# Antibody Fv variants against a CdiI immunity protein domain-containing protein

The target is a CdiI immunity protein domain-containing protein from Gammaproteobacteria.

Target sequence: MVKIKEPLHTVLVKYCDVECYDPQFIRESIISGRGFPYDAELVKNQLREVIDNQSMSPDEYEQLTKEDFDSQEDLFAWLEELLAEFP

Starting Fv, with VH and VL each numbered sequentially: VH: QITLKESGPTLVKPTQTLTLTCTVSGFSVATSNVHWIRQPPGKALEWLGVIYHRGRKRYNAAFMSRLTITKDNSKNQVVLTMNNMDPVDTATYYCARFSSRVGEFAYWGQGTLVTVSS VL: DIQMTQSPSSLSASVGDRVTITCKASQDIDDKLAWYQQKPGKAPKLLIYDADSLHTGVPDRFSGSGYGTDFTFTISSLQPEDIATYFCQQSESSSYTFGQGTKLEIK

Predicted starting complex, target first:
Amino acid sequence: MVKIKEPLHTVLVKYCDVECYDPQFIRESIISGRGFPYDAELVKNQLREVIDNQSMSPDEYEQLTKEDFDSQEDLFAWLEELLAEFP
Amino acid sequence: QITLKESGPTLVKPTQTLTLTCTVSGFSVATSNVHWIRQPPGKALEWLGVIYHRGRKRYNAAFMSRLTITKDNSKNQVVLTMNNMDPVDTATYYCARFSSRVGEFAYWGQGTLVTVSS
Amino acid sequence: DIQMTQSPSSLSASVGDRVTITCKASQDIDDKLAWYQQKPGKAPKLLIYDADSLHTGVPDRFSGSGYGTDFTFTISSLQPEDIATYFCQQSESSSYTFGQGTKLEIK
């Protein structure tokens, strides 16, 4: 069972895959209201909760996105960067 | 406007090292992946490798012993280095970017022909 | 690696003809197949993705079909500007592989 709540789980799988990651596309989709059918504020809050509680491991993140990290510290620095892409 | 442009030498002697630079605009190499793909004259395209937005690299197994891809985020450039060049490495070299919307190589540089001969 | 085999290797046709090119994958790639056009001295241009989806700005005389291992690319009415080499590419595996190409000429 993946412990990550929806819609954050689906957003990570669909928009944060290492081969297809495009933060400009994410931002434009949210701002325009086209192509991002999720509650962006809820996604941001769920991501902030994961960061604050450190409730995701590098292995769990990699299973969703194929992005690997050597440590929790590197992962959480990345998750802060990702959170900043949400307007 | 997304663009990629390859630059570097067009003639290399056997055993020498090839260095090619891909300069991009309309996107950042810090947040996007850049691939290298080559085409020997009259033959199929060959994927060489990728540098991911976070800096991790992945190479075609056939070339990985001779191939290095690096980048300079401040210059918006990706660099291909290929050691021990041989006449069979004569090809047009492209840098390319995946379109996240379609999941395929939608953006290509114009290519640069590199000839390997003595 | 997944091998991509095209037929025919070359083809001559008249303006207005229907042109068909096939591509076979050595294993199941679902619909993860792209078609490219390459004119002499130019970079490849993406025409079709996901086997049958037309890329933005591509004329609708170009089409594709297939699923699994057998794929078809069609030009419904050949135009003079369609002289090029056409090739397929699979993206099911991230070890991307390309067909050898079909050179299309005008009679």

Every structure and outcome here is a computational prediction, not a laboratory measurement.

Design 1. With VH Arg101 to Glu in CDR-H3, the binder is predicted to hold the target more avidly than the starting Fv does. Both side chains rest against target Phe25, and VH Phe98 now also meets target Glu19. Reversing the charge may suit this acidic surface, although the glutamate forms no salt bridge. This becomes the working design.

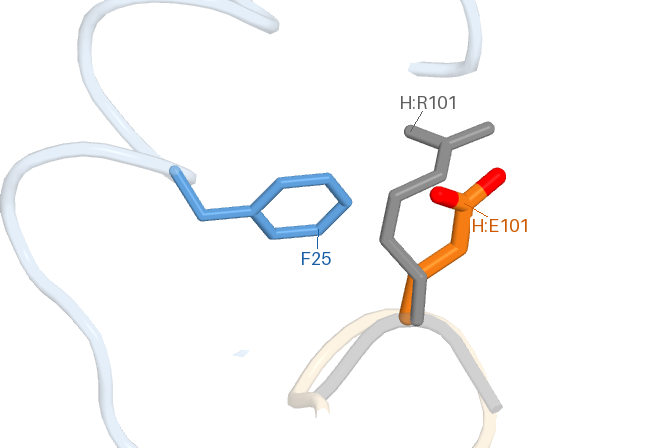
VH Arg101 to Glu beside target Phe25, with the old side chain gray, the new one orange and the target residue blue. Here and below, any dashes link polar atoms that lie close in one sampled model; some don't hold up in repeat predictions, and the text doesn't count them.

Design 2. By the model's reckoning, the variant combining VH Tyr52 to Ser and VH Ser100 to Ala is a far weaker binder than the working design. The CDR-H2 tyrosine lies against target Val18 and Glu19 and hydrogen-bonds to the latter, while the CDR-H3 serine bonds to the target's Cys20 backbone and touches Asp22. The variant cannot be placed reliably, and this design alone cannot separate the two mutations.

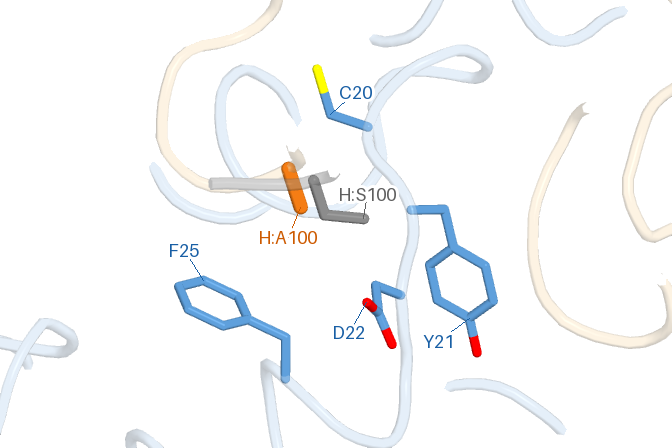
VH Ser100 to Ala with target Cys20, Tyr21, Asp22 and Phe25.

Design 3. VL Ser94 to Gly in CDR-L3 leaves predicted binding about level with the working design. The serine only grazes target Glu19, and glycine makes no lasting contact, so there is probably little to lose. The serine stays.

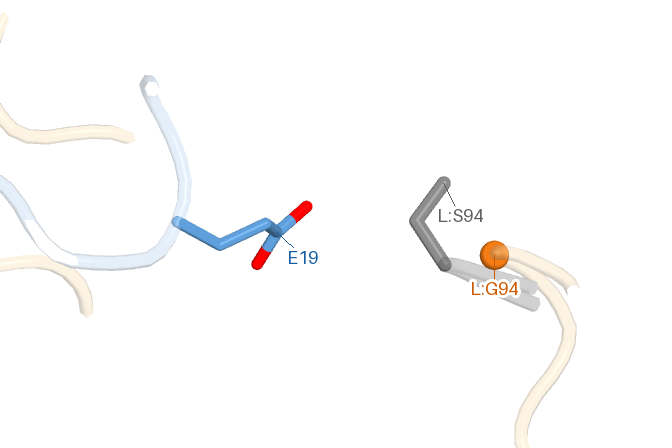
VL Ser94 to Gly near target Glu19.

Design 4. With VH Arg97 to Asn in CDR-H3, the modelled complex seems much more loosely bound. Arginine forms a salt bridge with target Asp22, which the shorter, neutral asparagine cannot replace. That loss may explain why the variant finds no convincing position on the target.

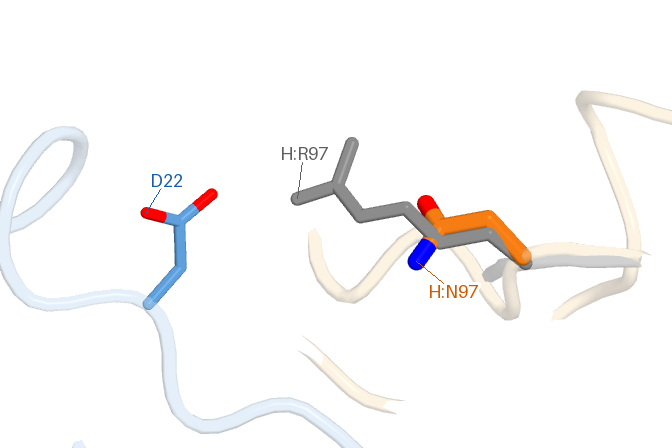
VH Arg97 to Asn near target Asp22, with the variant laid onto the working design's pose.

Design 5. With VH Thr31 to Val and VH Phe98 to Tyr, the binder is expected to bind less avidly. In CDR-H1, threonine sits against target Pro23, whereas valine only skims it and Tyr21. In CDR-H3, tyrosine keeps the phenylalanine's contact with target Cys20 but loses Glu19. Packing thins at both sites, so either mutation could be responsible, and neither is kept.

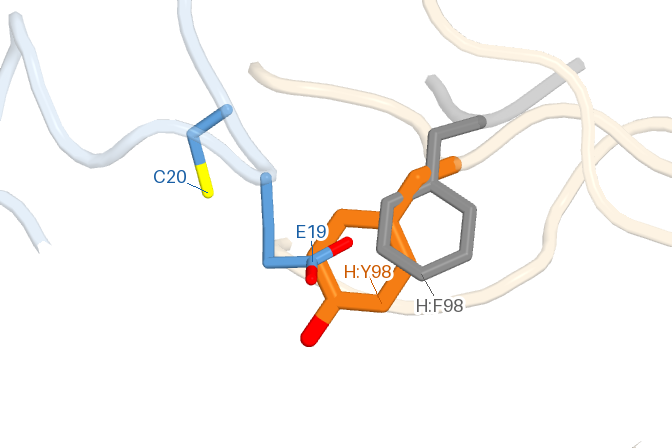
VH Phe98 to Tyr beside target Glu19 and Cys20.

Design 6. The variant carrying VH Arg58 to Tyr and VL Tyr96 to Asn is, by the model's estimate, a much weaker binder. Both original residues engage target Glu19: the CDR-H2 arginine through a salt bridge, the CDR-L3 tyrosine through a hydrogen bond. No dependable binding arrangement emerges, perhaps because one carboxylate loses two partners at once.

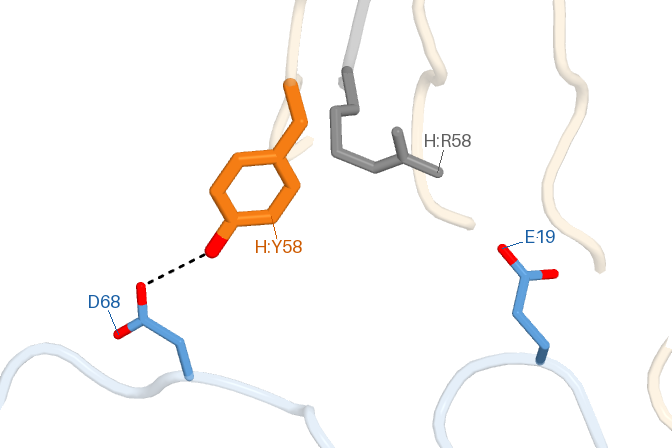
VH Arg58 to Tyr with target Glu19 and Asp68.

Design 7. VH Asn33 to Leu in CDR-H1 sends predicted binding sharply down. Asparagine hydrogen-bonds to the target backbone at Val18 and Glu19. Leucine is similar in size, but its side chain cannot make such bonds, a likely reason the variant's placement is uncertain.

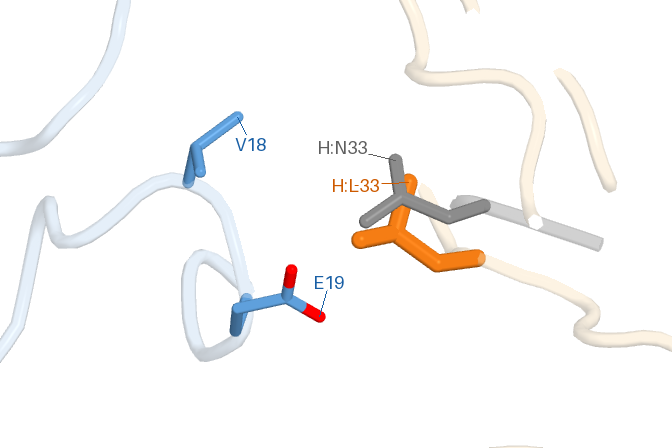
VH Asn33 to Leu beside target Val18 and Glu19.

Design 8. With VH Glu101 to Trp, the computed complex seems more loosely bound. Glutamate touches only target Phe25, while the large indole also reaches target Lys14, Tyr15 and Gly35. Meanwhile, VH Phe98 loses contact with target Cys20, suggesting that the added bulk disturbs how the loop sits. Touching more residues need not help, and glutamate stays.

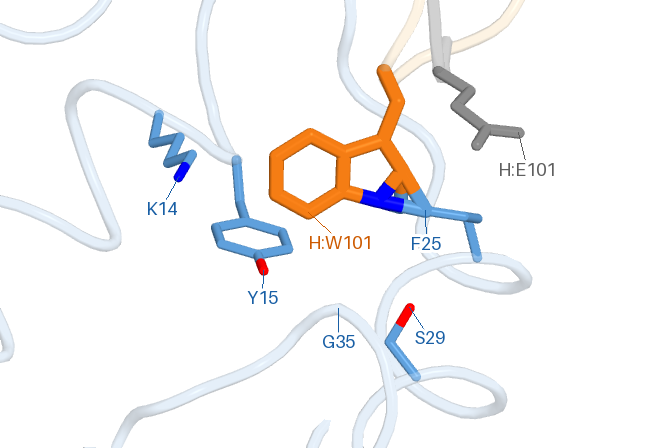
VH Glu101 to Trp among target Lys14, Tyr15, Phe25, Ser29 and Gly35.

Design 9. With VH Arg97 to Thr, the binder is predicted to bind far less avidly. Threonine has neither the reach nor the charge for the salt bridge to target Asp22, and the model cannot settle on a bound arrangement. Two neutral polar replacements now fare alike, suggesting that polarity alone is insufficient here.

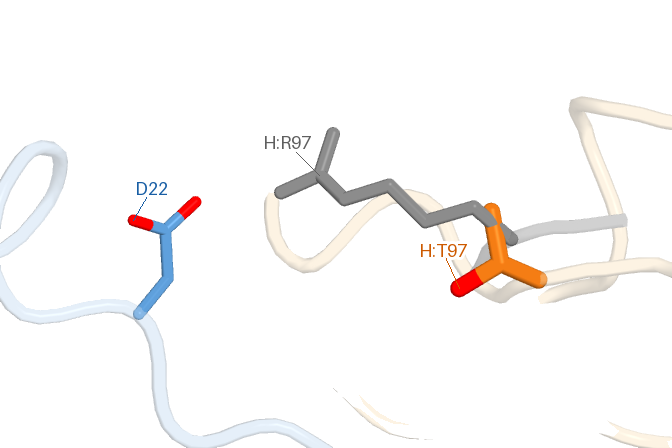
VH Arg97 to Thr near target Asp22.

Design 10. By the model's reckoning, the VH Thr31 to Arg variant binds about as well as the working design. Arginine preserves the contact with target Pro23 and adds a salt bridge to target Glu85, while VH Arg54 gains a hydrogen bond to the target's Asp68 backbone. The contacts do not explain the flat result, and the mutation is not adopted.

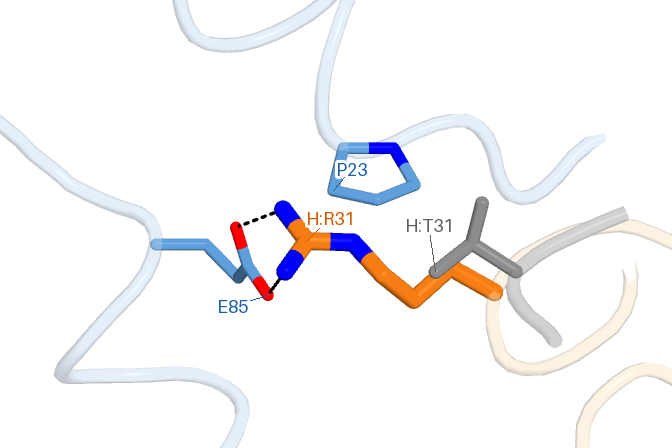
VH Thr31 to Arg with target Pro23 and Glu85.

Design 11. VH Ser100 to Ala, on its own, raises predicted binding greatly. Alanine gives up the hydrogen bond to the target's Cys20 backbone, stays against target Asp22 and gains contact with target Phe25. A methyl group may suit that aromatic neighbour better than a hydroxyl, which is costly to remove from water. Alanine joins the working design. Design 2 differs from this one only by VH Tyr52 to Ser, which ties its poor showing to that mutation.

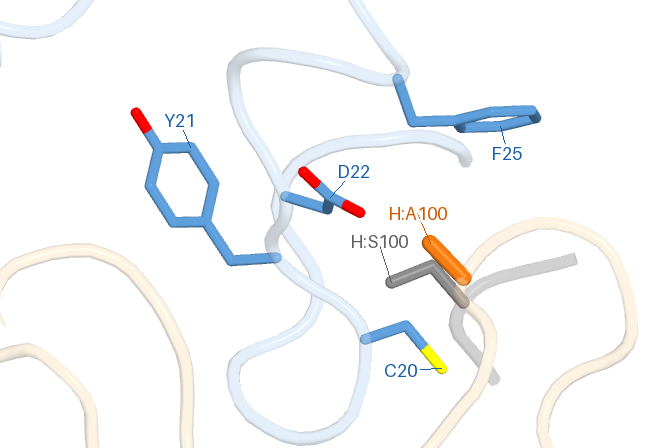
VH Ser100 to Ala among target Cys20, Tyr21, Asp22 and Phe25.

Design 12. With VH Arg56 to Lys in CDR-H2, the modelled complex seems about as tightly bound as before. Lysine maintains the salt bridge to target Asp68 and adds a hydrogen bond to its backbone. Either positive side chain appears to serve, and the working design retains arginine.

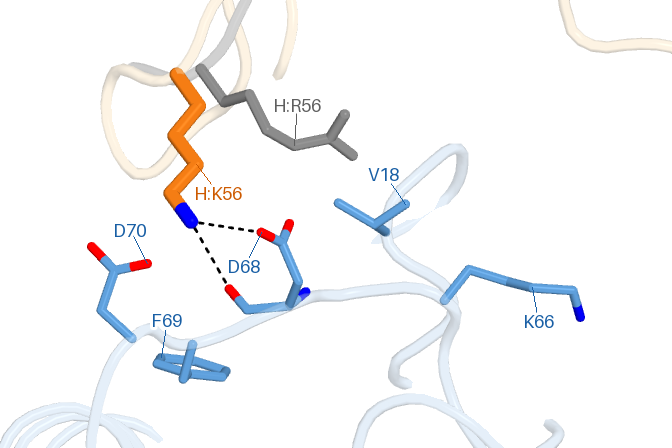
VH Arg56 to Lys with target Val18, Lys66, Asp68, Phe69 and Asp70.

Design 13. With VH Thr31 to Lys and VH Phe98 to Ile, the binder is expected to bind more avidly. Lysine still lies against target Pro23 and adds a salt bridge to target Glu85. Isoleucine only brushes target Glu19 and Cys20, where phenylalanine fits closely, while VL Ser94 now settles against that glutamate. The salt bridge is a tempting explanation, but arginine makes it in design 10 without benefit, and neither mutation is tested alone. Both enter the working design.

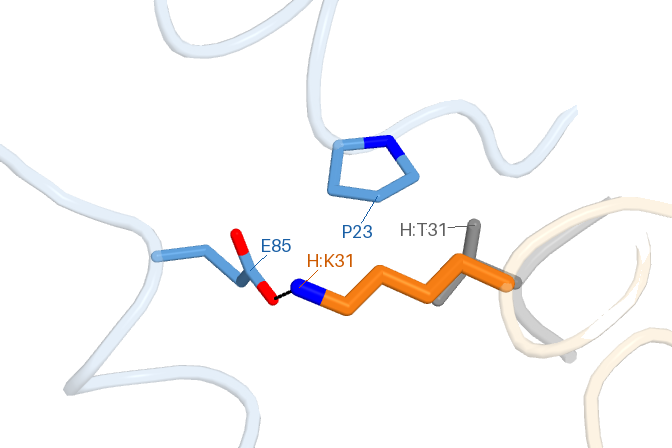
VH Thr31 to Lys with target Pro23 and Glu85.

Design 14. The VL Tyr96 to Arg variant is computed to be about as good a binder as the working design. The hydrogen bond to target Glu19 disappears, and arginine finds no steady partner. VH Arg58 also loses its salt bridge to that glutamate, and VL Ser94 its contact. Why these losses are tolerated is unclear from the contacts. Tyrosine stays.

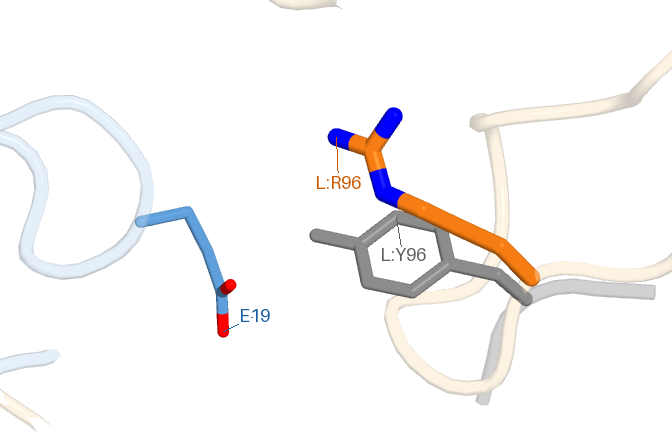
VL Tyr96 to Arg near target Glu19.

Design 15. VH Tyr52 to Asn lowers predicted binding. Tyrosine covers target Val18 and Glu19 and hydrogen-bonds to the glutamate, whereas asparagine scarcely reaches the valine. Together with the serine in design 2, this suggests that small polar residues cannot replace the ring's surface and reach. Tyrosine is retained.

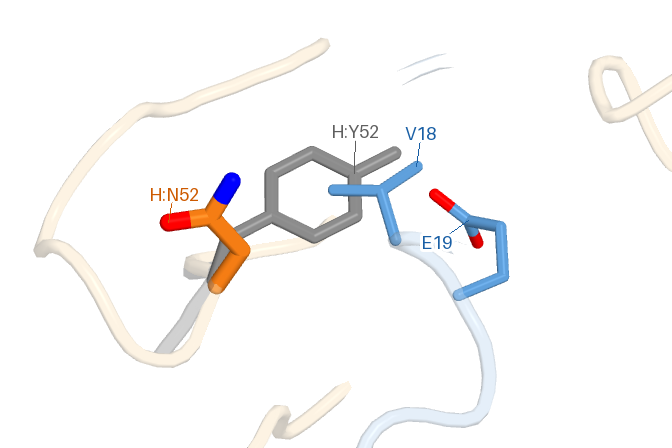
VH Tyr52 to Asn beside target Val18 and Glu19.

Design 16. With VL Ser94 to Tyr, the predicted complex seems about as tightly bound as the working design. Both residues lean on target Glu19, and the ring finds no additional partner. As with glycine earlier, size appears to matter little here, and serine remains.

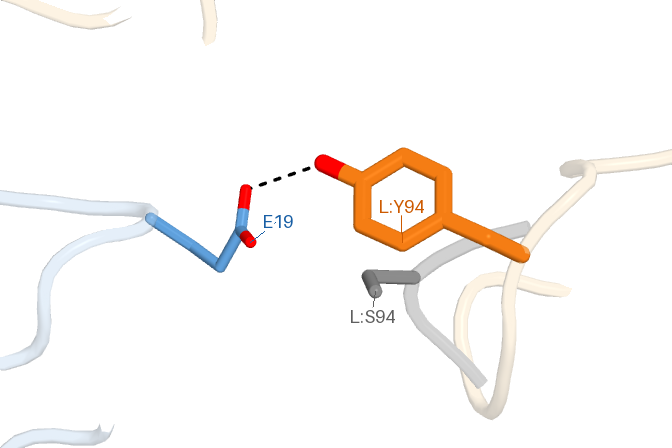
VL Ser94 to Tyr near target Glu19.

The best overall is design 13, predicted to bind far better than the starting Fv. It carries four VH mutations, Thr31 to Lys, Phe98 to Ile, Ser100 to Ala and Arg101 to Glu, and its interface is modelled with confidence.

Final sequence: VH: QITLKESGPTLVKPTQTLTLTCTVSGFSVAKSNVHWIRQPPGKALEWLGVIYHRGRKRYNAAFMSRLTITKDNSKNQVVLTMNNMDPVDTATYYCARISAEVGEFAYWGQGTLVTVSS VL: DIQMTQSPSSLSASVGDRVTITCKASQDIDDKLAWYQQKPGKAPKLLIYDADSLHTGVPDRFSGSGYGTDFTFTISSLQPEDIATYFCQQSESSSYTFGQGTKLEIK

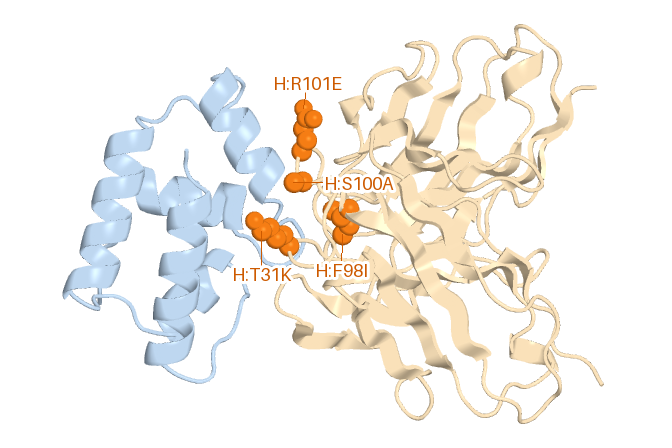
The final complex, with the target pale blue, the binder pale orange and the side chains that differ from the start as orange spheres.

The predictions favor a binder that meets this target's acidic loops with well-placed positive charges and hydrogen bonds, mostly from VH. The clearest preferences are VH Arg97 opposite target Asp22, VH Asn33 against the target backbone at Val18 and Glu19, and VH Tyr52 over those same two residues. Arginine or lysine at VH position 56 can pair with target Asp68. VH His53 and Arg54 engage target Glu67 and Trp78 but are never varied. VH Arg58 and VL Tyr96 both engage target Glu19, and replacing them together is costly, although VL Tyr96 to Arg alone is tolerated.

Beside the target's helical Phe25, the predictions favor small, nonpolar alanine at VH position 100 and glutamate over arginine or tryptophan at VH position 101. VH Lys31 and Ile98 are supported only as a pair, while VL position 94 is permissive. The changes to avoid are short neutral residues at VH position 97, nonpolar leucine at VH position 33, small polar residues at VH position 52, and the pairing of VH Val31 with Tyr98.